Mutational series of a nanobody against a Bacillota HIT family protein

The target was a histidine triad (HIT) family protein from Bacillota.

Target sequence: MDCIFCKLANGEIATDMVYEDENVAAFRDMNPVTPVHILVVPKKHYESLEAIPFEEMDIVSDIHKAIRKIAKQEGFAEDGYRVINNCGEHGGQEVLHIHYHLLAGKPLTKLVTD

Starting nanobody (VHH), numbered sequentially along the chain: EVQLVESGGRLVRTGGSLRLSCAASGFTIRGYAIGWFRQAPGKEREVVAAILVLFGIAWHADFVKGRFTISRDNAKNTVYLQMNSLKPEDTAVYYCAAMDPRDSRFEFKYWGQGTQVTVSS

The predicted pose of the binder on its target:
């Protein structure tokens, strides 16, 4: 089976997207850990942050621009939010397609949780 | 030992409903993608639905959209396939399978033995 995040981001699987542009897609985590829990992914497949060629790192800028647009659109830009990218096994990466967790809707306290 | 055991397959009438269960042991489904597959006699095995359990993101094949729903119960370590509006064409052996999304090959490595679903007119 091909990567499910690739299929979702490129419209091969129907889902309600929170945000979409030429390079980036975002959709809600259906097991949220905060009132707002959005997954932000590039449409191109990169396994992790470490897998992005340096000459292609503009995709990271596109992701952060999308995050700022989502935060404004969803109404939490002023209150604040947390952006997490887990890279590799020790980073707790659960799917080998780079994704960012966008968490918001309540105060977040601990930097790391168990 | 990693095991997947399907259950719930039986004979039902056209238009009927059925729920299949896939109970996992030897691993926790939370970290996996779980898929339902089916194979009718003389046909190739085909994917019916899949779920990336950690995020609750589900996918359904076009030929079952609106009729079948994949879901999971993490506490029971079990994935379900709710099958509504059944047609004779849905007659097949149904298999569940697990794929580790931390493996770059994205392939289903662990398979159950299957459960027979038969839909009569």
């Amino acid at each position: 089976m091909d990567c499910i995040f690739c299929k979702l981001a490129n419209g091969e699987i129907a889902t309600d997207m929170v945000y979409e542009d030429e390079n980036v897609a975002a959709f809600r985590d259906m097991n949220p850990v905060t009132p707002v829990h959005i997954l932000v992914v590039p449409k191109k497949h990169y396994e992790s942050l470490e897998a992005i060629p340096f000459e292609e790192m503009d995709i990271v800028s596109d992701i952060h621009k999308a995050i700022r647009k989502i935060a404004k659109q969803e109404g939490f830009a002023e209150d604040g939010y947390r952006v997490i990218n887990n890279c590799g096994e020790h980073g707790g990466q659960e799917v080998l397609h780079i994704h960012y967790h966008l968490l918001a809707g309540k105060p977040l306290t601990k930097l790391v949780t168990d | 030992e990693v095991q997947l055991v399907e259950s719930g397959g039986r004979l039902v009438r056209t238009g009927g409903s059925l729920r299949l269960s896939c109970a996992a042991s030897g691993f926790t489904i939370r970290g996996y993608a779980i898929g339902w597959f089916r194979q009718a006699p003389g046909k190739e095995r085909e994917v019916v639905a899949a779920i990336l359990v950690l995020f609750g993101i589900a996918w359904h094949a076009d030929f079952v959209k609106g009729r079948f729903t994949i879901s999971r119960d993490n506490a029971k370590n079990t994935v379900y396939l709710q099958m509504n509006s059944l047609k004779p064409e849905d007659t097949a052996v149904y298999y569940c399978a697990a794929m580790d999304p931390r493996d770059s090959r994205f392939e289903f490595k662990y398979w159950g033995q299957g459960t027979q679903v038969t839909v009569s007119s």

All structures and effects described here were computed, and none was confirmed by experiment.

Step 1 introduced V53I+I57L in CDR2. The backbone of binder V53 had hydrogen-bonded to target N31, and binder I57 had rested against target L8 and F27. Predicted binding moved downward, and the starting design remained the parent sequence. The variant could not be placed reliably on the target. Both mutations preserved hydrophobicity, suggesting that side-chain size or shape mattered at one or both positions.

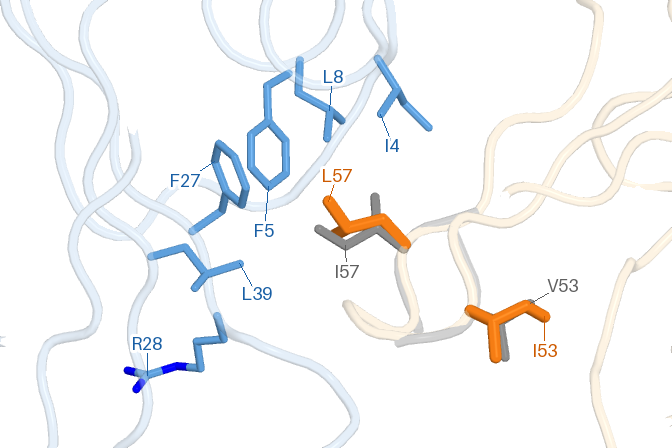
V53I+I57L laid onto the parent pose near target F5, L8 and F27, with old side chains in gray, new ones in orange and target residues in blue. These views use one predicted model apiece and draw its polar contacts as dashes; only those that persist from model to model count as bonds in the text.

Step 2 tested R102F in CDR3, where the arginine had lain against target E94. Modelled binding after this mutation deteriorated sharply, and the parent sequence was kept. No dependable pose emerged. An uncharged aromatic ring was probably a poor substitute for a flexible, positive side chain beside an acidic residue.

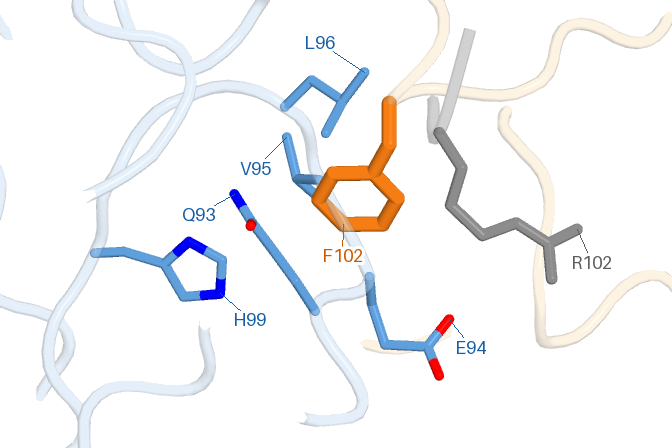
R102F laid onto the parent pose near target E94, V95 and L96.

Step 3 made S104V in CDR3, at a serine that had only grazed target E47 and L96. The S104V variant was predicted to bind the target better and became the parent sequence. Valine touched the same residues just as lightly, while binder F55 exchanged a contact with target H101 for one with E94. A nonpolar group may have suited the vicinity of target L96, but the contacts did not clearly explain the gain.

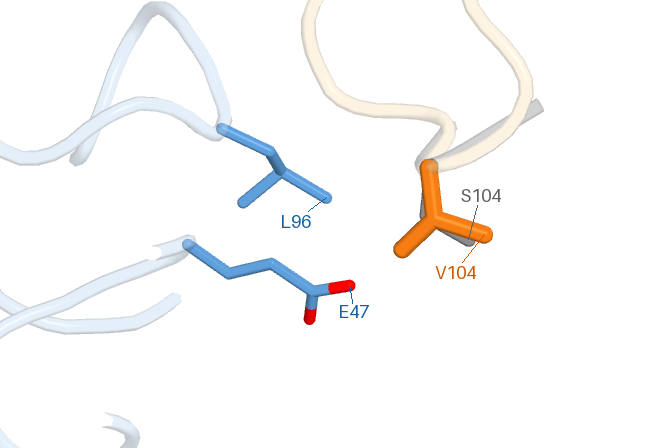
S104V beside target E47 and L96.

Step 4 introduced M99H, replacing a CDR3 methionine that had packed against target I4. Predicted binding showed no clear shift, and the mutation was not retained. Histidine made no persistent target contact, and binder P101 lost its backbone hydrogen bond to target L96. Among other rearrangements, binder R30 gained a salt bridge to target E94, and binder F106 reached target I4 and K7. These gains and losses may have offset each other.

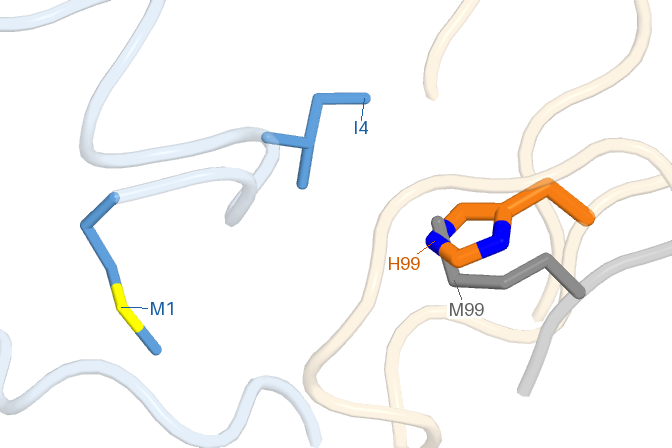
M99H with target M1 and I4.

Step 5 combined A58M+P101I. Binder A58 in CDR2 had made no stable contact, whereas P101 in CDR3 had touched target V95 and shared a backbone hydrogen bond with target L96. Computed binding improved, and both mutations entered the parent sequence. Binder I101 packed against target E94 and V95 without that hydrogen bond, and M58 still had no regular partner. Binder R30 formed a salt bridge to target E94 as binder F55 and R102 withdrew from it. Binder V104 reached target M1, and binder F106 traded packing on target D2 for a backbone hydrogen bond. Replacing the rigid proline may have let CDR3 settle differently, although neither mutation was tested alone.

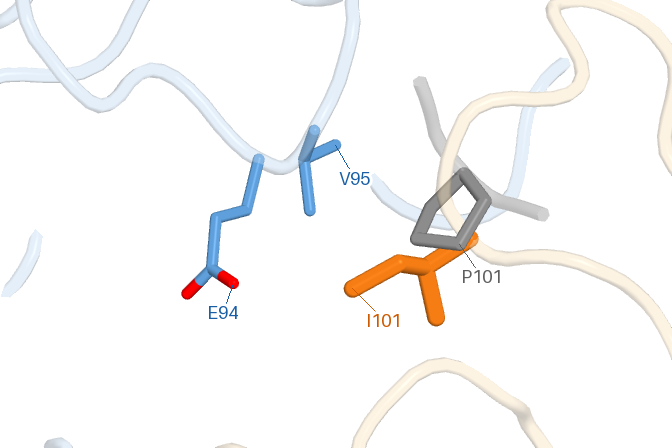
P101I beside target E94 and V95.

Step 6 tested F55N in CDR2. The phenylalanine had sat among target F5, D29, L39 and V95, with backbone hydrogen bonds to target M30 and N31. The F55N variant was predicted to bind far worse and was set aside. Its position on the target was uncertain. A small polar amide presumably could not fill this largely hydrophobic pocket.

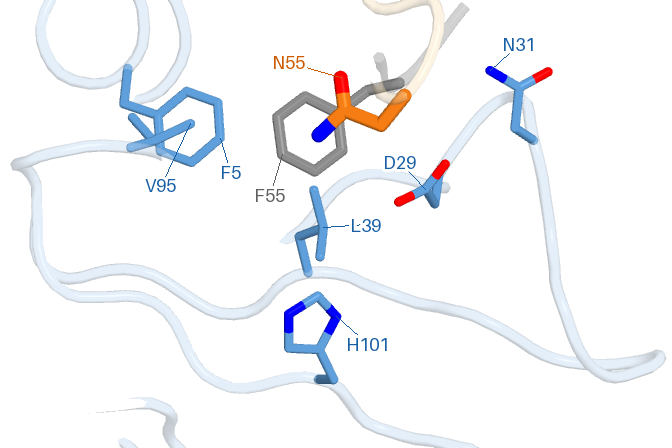
F55N with target F5, D29, L39 and V95.

Step 7 introduced R30N+L54F. Binder R30 in CDR1 had formed the salt bridge to target E94, while binder L54 in CDR2 had leaned on the same glutamate and bonded through its backbone to target N31. Predicted binding fell steeply, leaving the parent sequence unchanged. No reliable complex was obtained. Loss of the positive charge, crowding by the larger ring, or both could have been responsible.

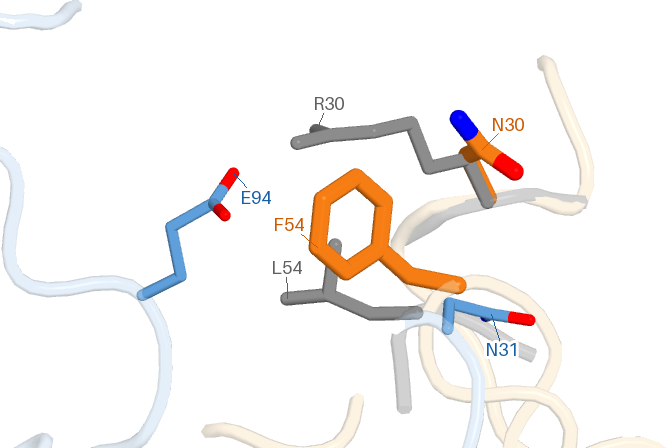
R30N+L54F laid onto the parent pose near target N31 and E94.

Step 8 made V104L, at a valine that by then contacted target M1, E47 and L96. Modelled binding after this mutation improved, and leucine was carried forward. It kept target M1 and L96, left E47 and added a backbone hydrogen bond with target D2, while binder M99 lost contact with target I4. The longer aliphatic side chain probably fitted its nonpolar neighbours in a way that aligned the loop with the target's N-terminal segment.

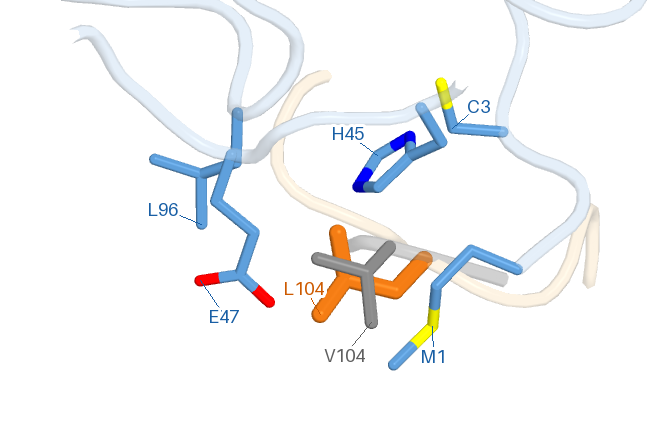
V104L with target M1, E47 and L96.

Step 9 tested L52W+W59Y in CDR2. Both original residues had touched target I4, and binder W59 had also covered target I13. The variant was expected to bind far worse and was discarded. Its binding mode was unresolved. Tryptophan may have been too bulky at position 52, or tyrosine too small and polar at position 59, but the effects could not be separated.

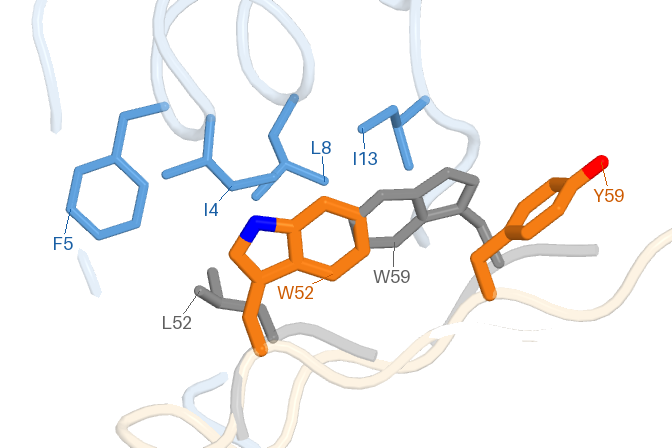
L52W+W59Y with target I4, F5, L8 and I13.

Step 10 introduced I101T+L104P. Binder I101 had packed against target V95, and binder L104 had engaged target M1, L96 and the D2 backbone. The direction of predicted binding was strongly downward, and neither mutation was kept. Threonine retained target V95 and hydrogen-bonded to the backbone of target E94 and L96, but proline kept only target L96. Binder F106 shifted from target D2 and I4 toward C3 and V95. Proline restricts the backbone and lacks an amide hydrogen, so it may have disrupted pairing with the target's N-terminal segment, though threonine could also have contributed.

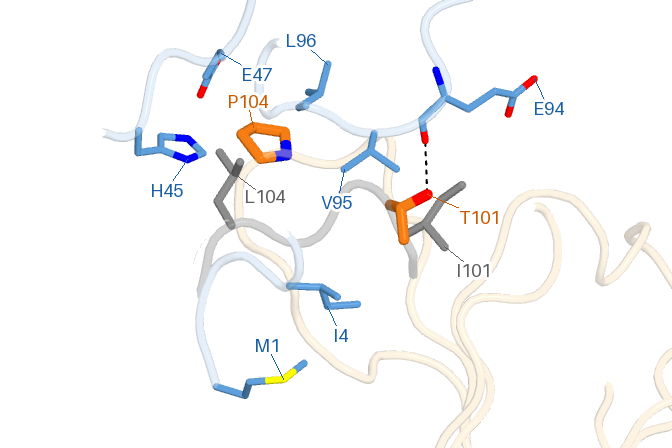
I101T+L104P with target M1, E94, V95 and L96.

Step 11 made F55I, replacing the ring held among target F5, D29, L39 and V95. Computed binding deteriorated, and phenylalanine was retained. Isoleucine preserved most of the packing and the backbone hydrogen bond to target M30, but no longer reached target V95. The loss was milder than with asparagine, consistent with a hydrophobic side chain that suited the pocket but filled it incompletely.

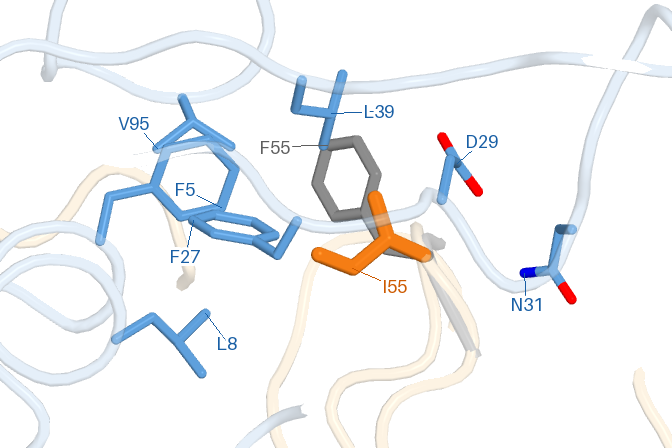
F55I with target F5, D29, L39 and V95.

Step 12 combined R30K+F106Q. Binder R30 had paired with target E94, and F106 in CDR3 had lain against target I4, K7 and I13 while bonding to the target D2 backbone. The variant was predicted to bind much worse and was not adopted. No trustworthy pose was found. Because lysine preserved the charge, loss of the aromatic surface seemed the likelier cause, although this step did not isolate it.

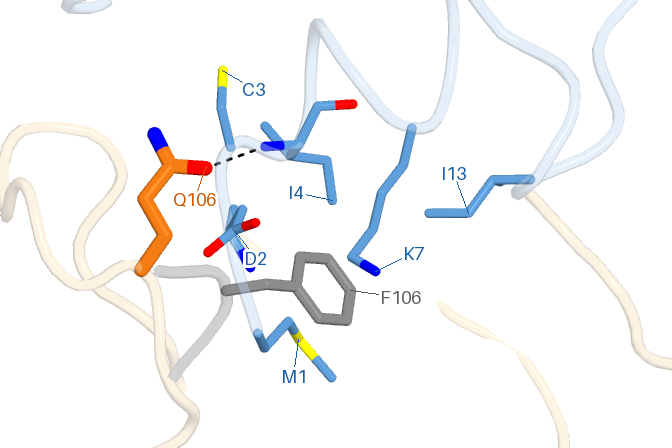
F106Q with target D2, I4, K7 and I13.

Step 13 tested F55H, again at the phenylalanine enclosed by target F5, D29, L39 and V95. Predicted binding dropped sharply, and the parent sequence stood. The variant had no well-defined placement. That the polar histidine ring fared worse than isoleucine suggested that hydrophobicity mattered more here than aromaticity alone.

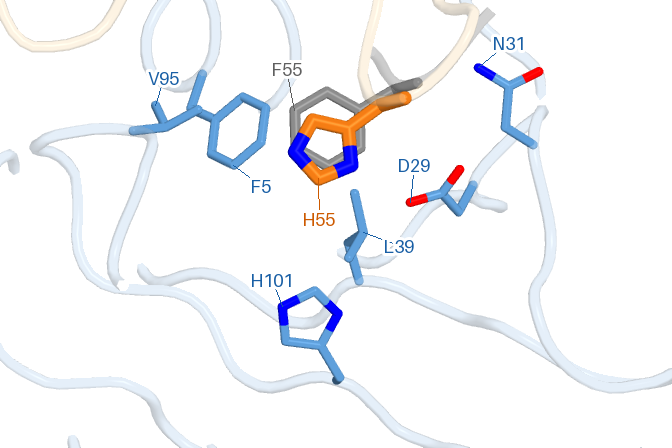
F55H with target F5, D29, L39 and H101.

Step 14 introduced L104R, replacing the leucine that had contacted target M1, L96 and the D2 backbone. Modelled binding after this mutation deteriorated, so leucine stayed. Arginine formed a salt bridge with target E47 and gave up the leucine's contacts. A charge pair, which competes with water, apparently did not repay the lost nonpolar packing and backbone bond.

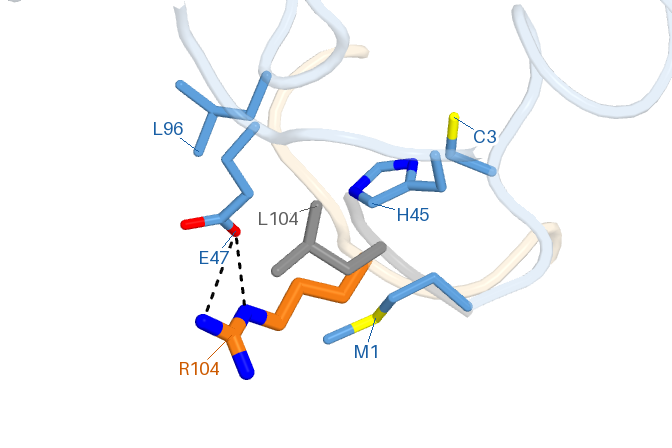
L104R with target M1, E47 and L96.

Step 15 made L104S+F106L. Both original residues had bonded to the target D2 backbone, with binder L104 resting on target M1 and L96, and binder F106 on target I4, K7 and I13. The variant was expected to bind far worse and was dropped. Serine only brushed target E47, binder L106 packed against target D2, C3 and I4, and neither kept its backbone bond. Binder W59 and R102 also lost target I4 and L96, respectively. Shrinking both side chains seemed to loosen the interface beyond the mutated positions.

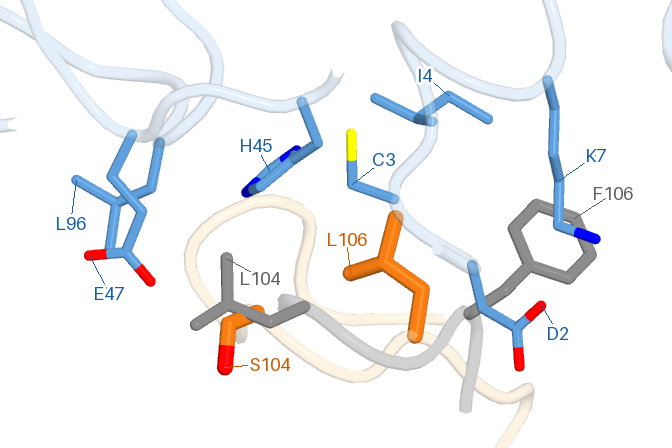
L104S+F106L with target D2, C3, I4, K7 and E47.

Step 16 tested L104Y, at the leucine adjoining target M1, D2 and L96. Predicted binding moved downward, and the parent sequence was unchanged. Tyrosine packed against target E47 and hydrogen-bonded to it in place of the leucine's contacts, while binder M99 regained target I4. As with arginine, engaging the glutamate appeared to be a poor exchange.

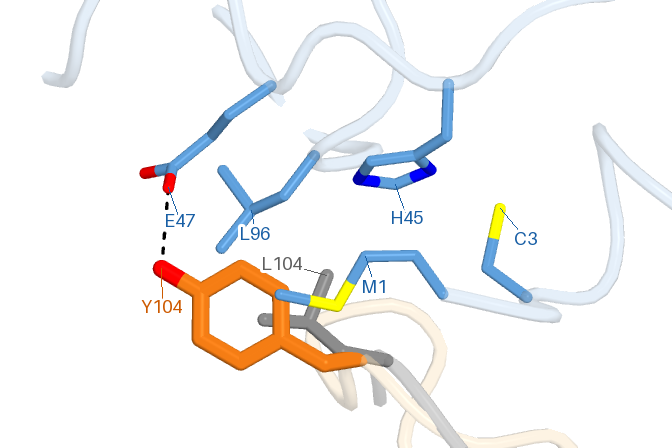
L104Y with target M1, H45, E47 and L96.

Step 17 introduced L104S alone, removing the same leucine from beside target M1, D2 and L96. Computed binding deteriorated, and the mutation was not kept. Serine made only glancing contact with target M1, D2, C3 and E47, and was probably too small and polar to hold the loop in place. The loss was smaller than in step 15, implying that F106L had added a cost there.

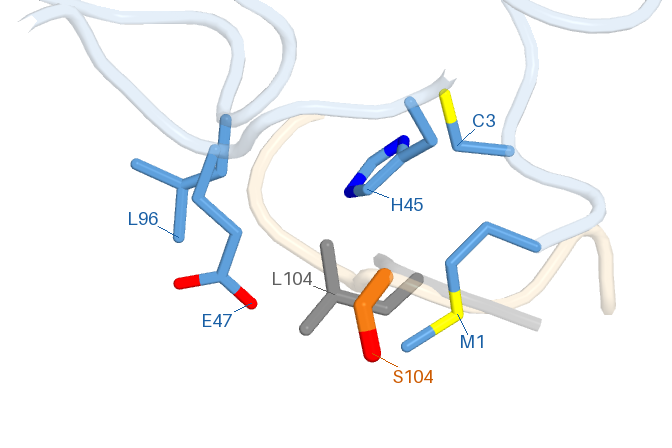
L104S with target M1, C3, E47 and L96.

The best design overall was the parent sequence established in step 8. It carried A58M+P101I+S104L relative to the start and was predicted to bind far better, with a confidently modelled interface.

Final sequence: EVQLVESGGRLVRTGGSLRLSCAASGFTIRGYAIGWFRQAPGKEREVVAAILVLFGIMWHADFVKGRFTISRDNAKNTVYLQMNSLKPEDTAVYYCAAMDIRDLRFEFKYWGQGTQVTVSS

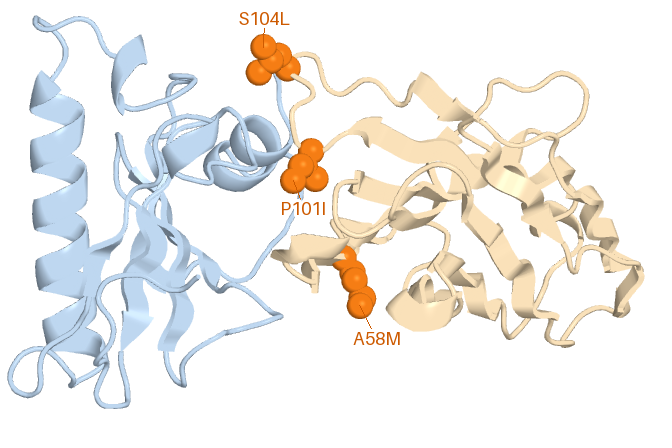
The final complex, with the target in pale blue, the binder in pale orange and the side chains changed by A58M+P101I+S104L as orange spheres.

Taken together, the predictions favored a largely hydrophobic interface carried by CDR2 and CDR3 and supported by backbone hydrogen bonds. In CDR2, phenylalanine was preferred at position 55, in the pocket formed by target F5, D29, L39 and V95. Around it, binder L52, I57 and W59 covered target I4, L8, I13 and F27, while the binder V53 and L54 backbones and framework R72 bonded to target N31. In CDR3, the predictions favored a medium-sized aliphatic residue at 104, preferably leucine, against target M1 and L96, and phenylalanine at 106 against target I4, K7 and I13, with both backbones paired to target D2. Binder I101, on target V95, was favored together with M58. Arginine remained at binder position 30, opposite target E94, and was preferred over phenylalanine at 102.

The predictions disfavored polar or smaller residues at binder position 55, and serine, arginine or tyrosine at 104, even where a new bond to target E47 formed. Paired mutations that added bulk at binder positions 52 or 54, altered the aliphatic shapes at 53 and 57, placed proline at 104 or removed the ring at 106 were also disfavored, although the share of each mutation was mostly unresolved.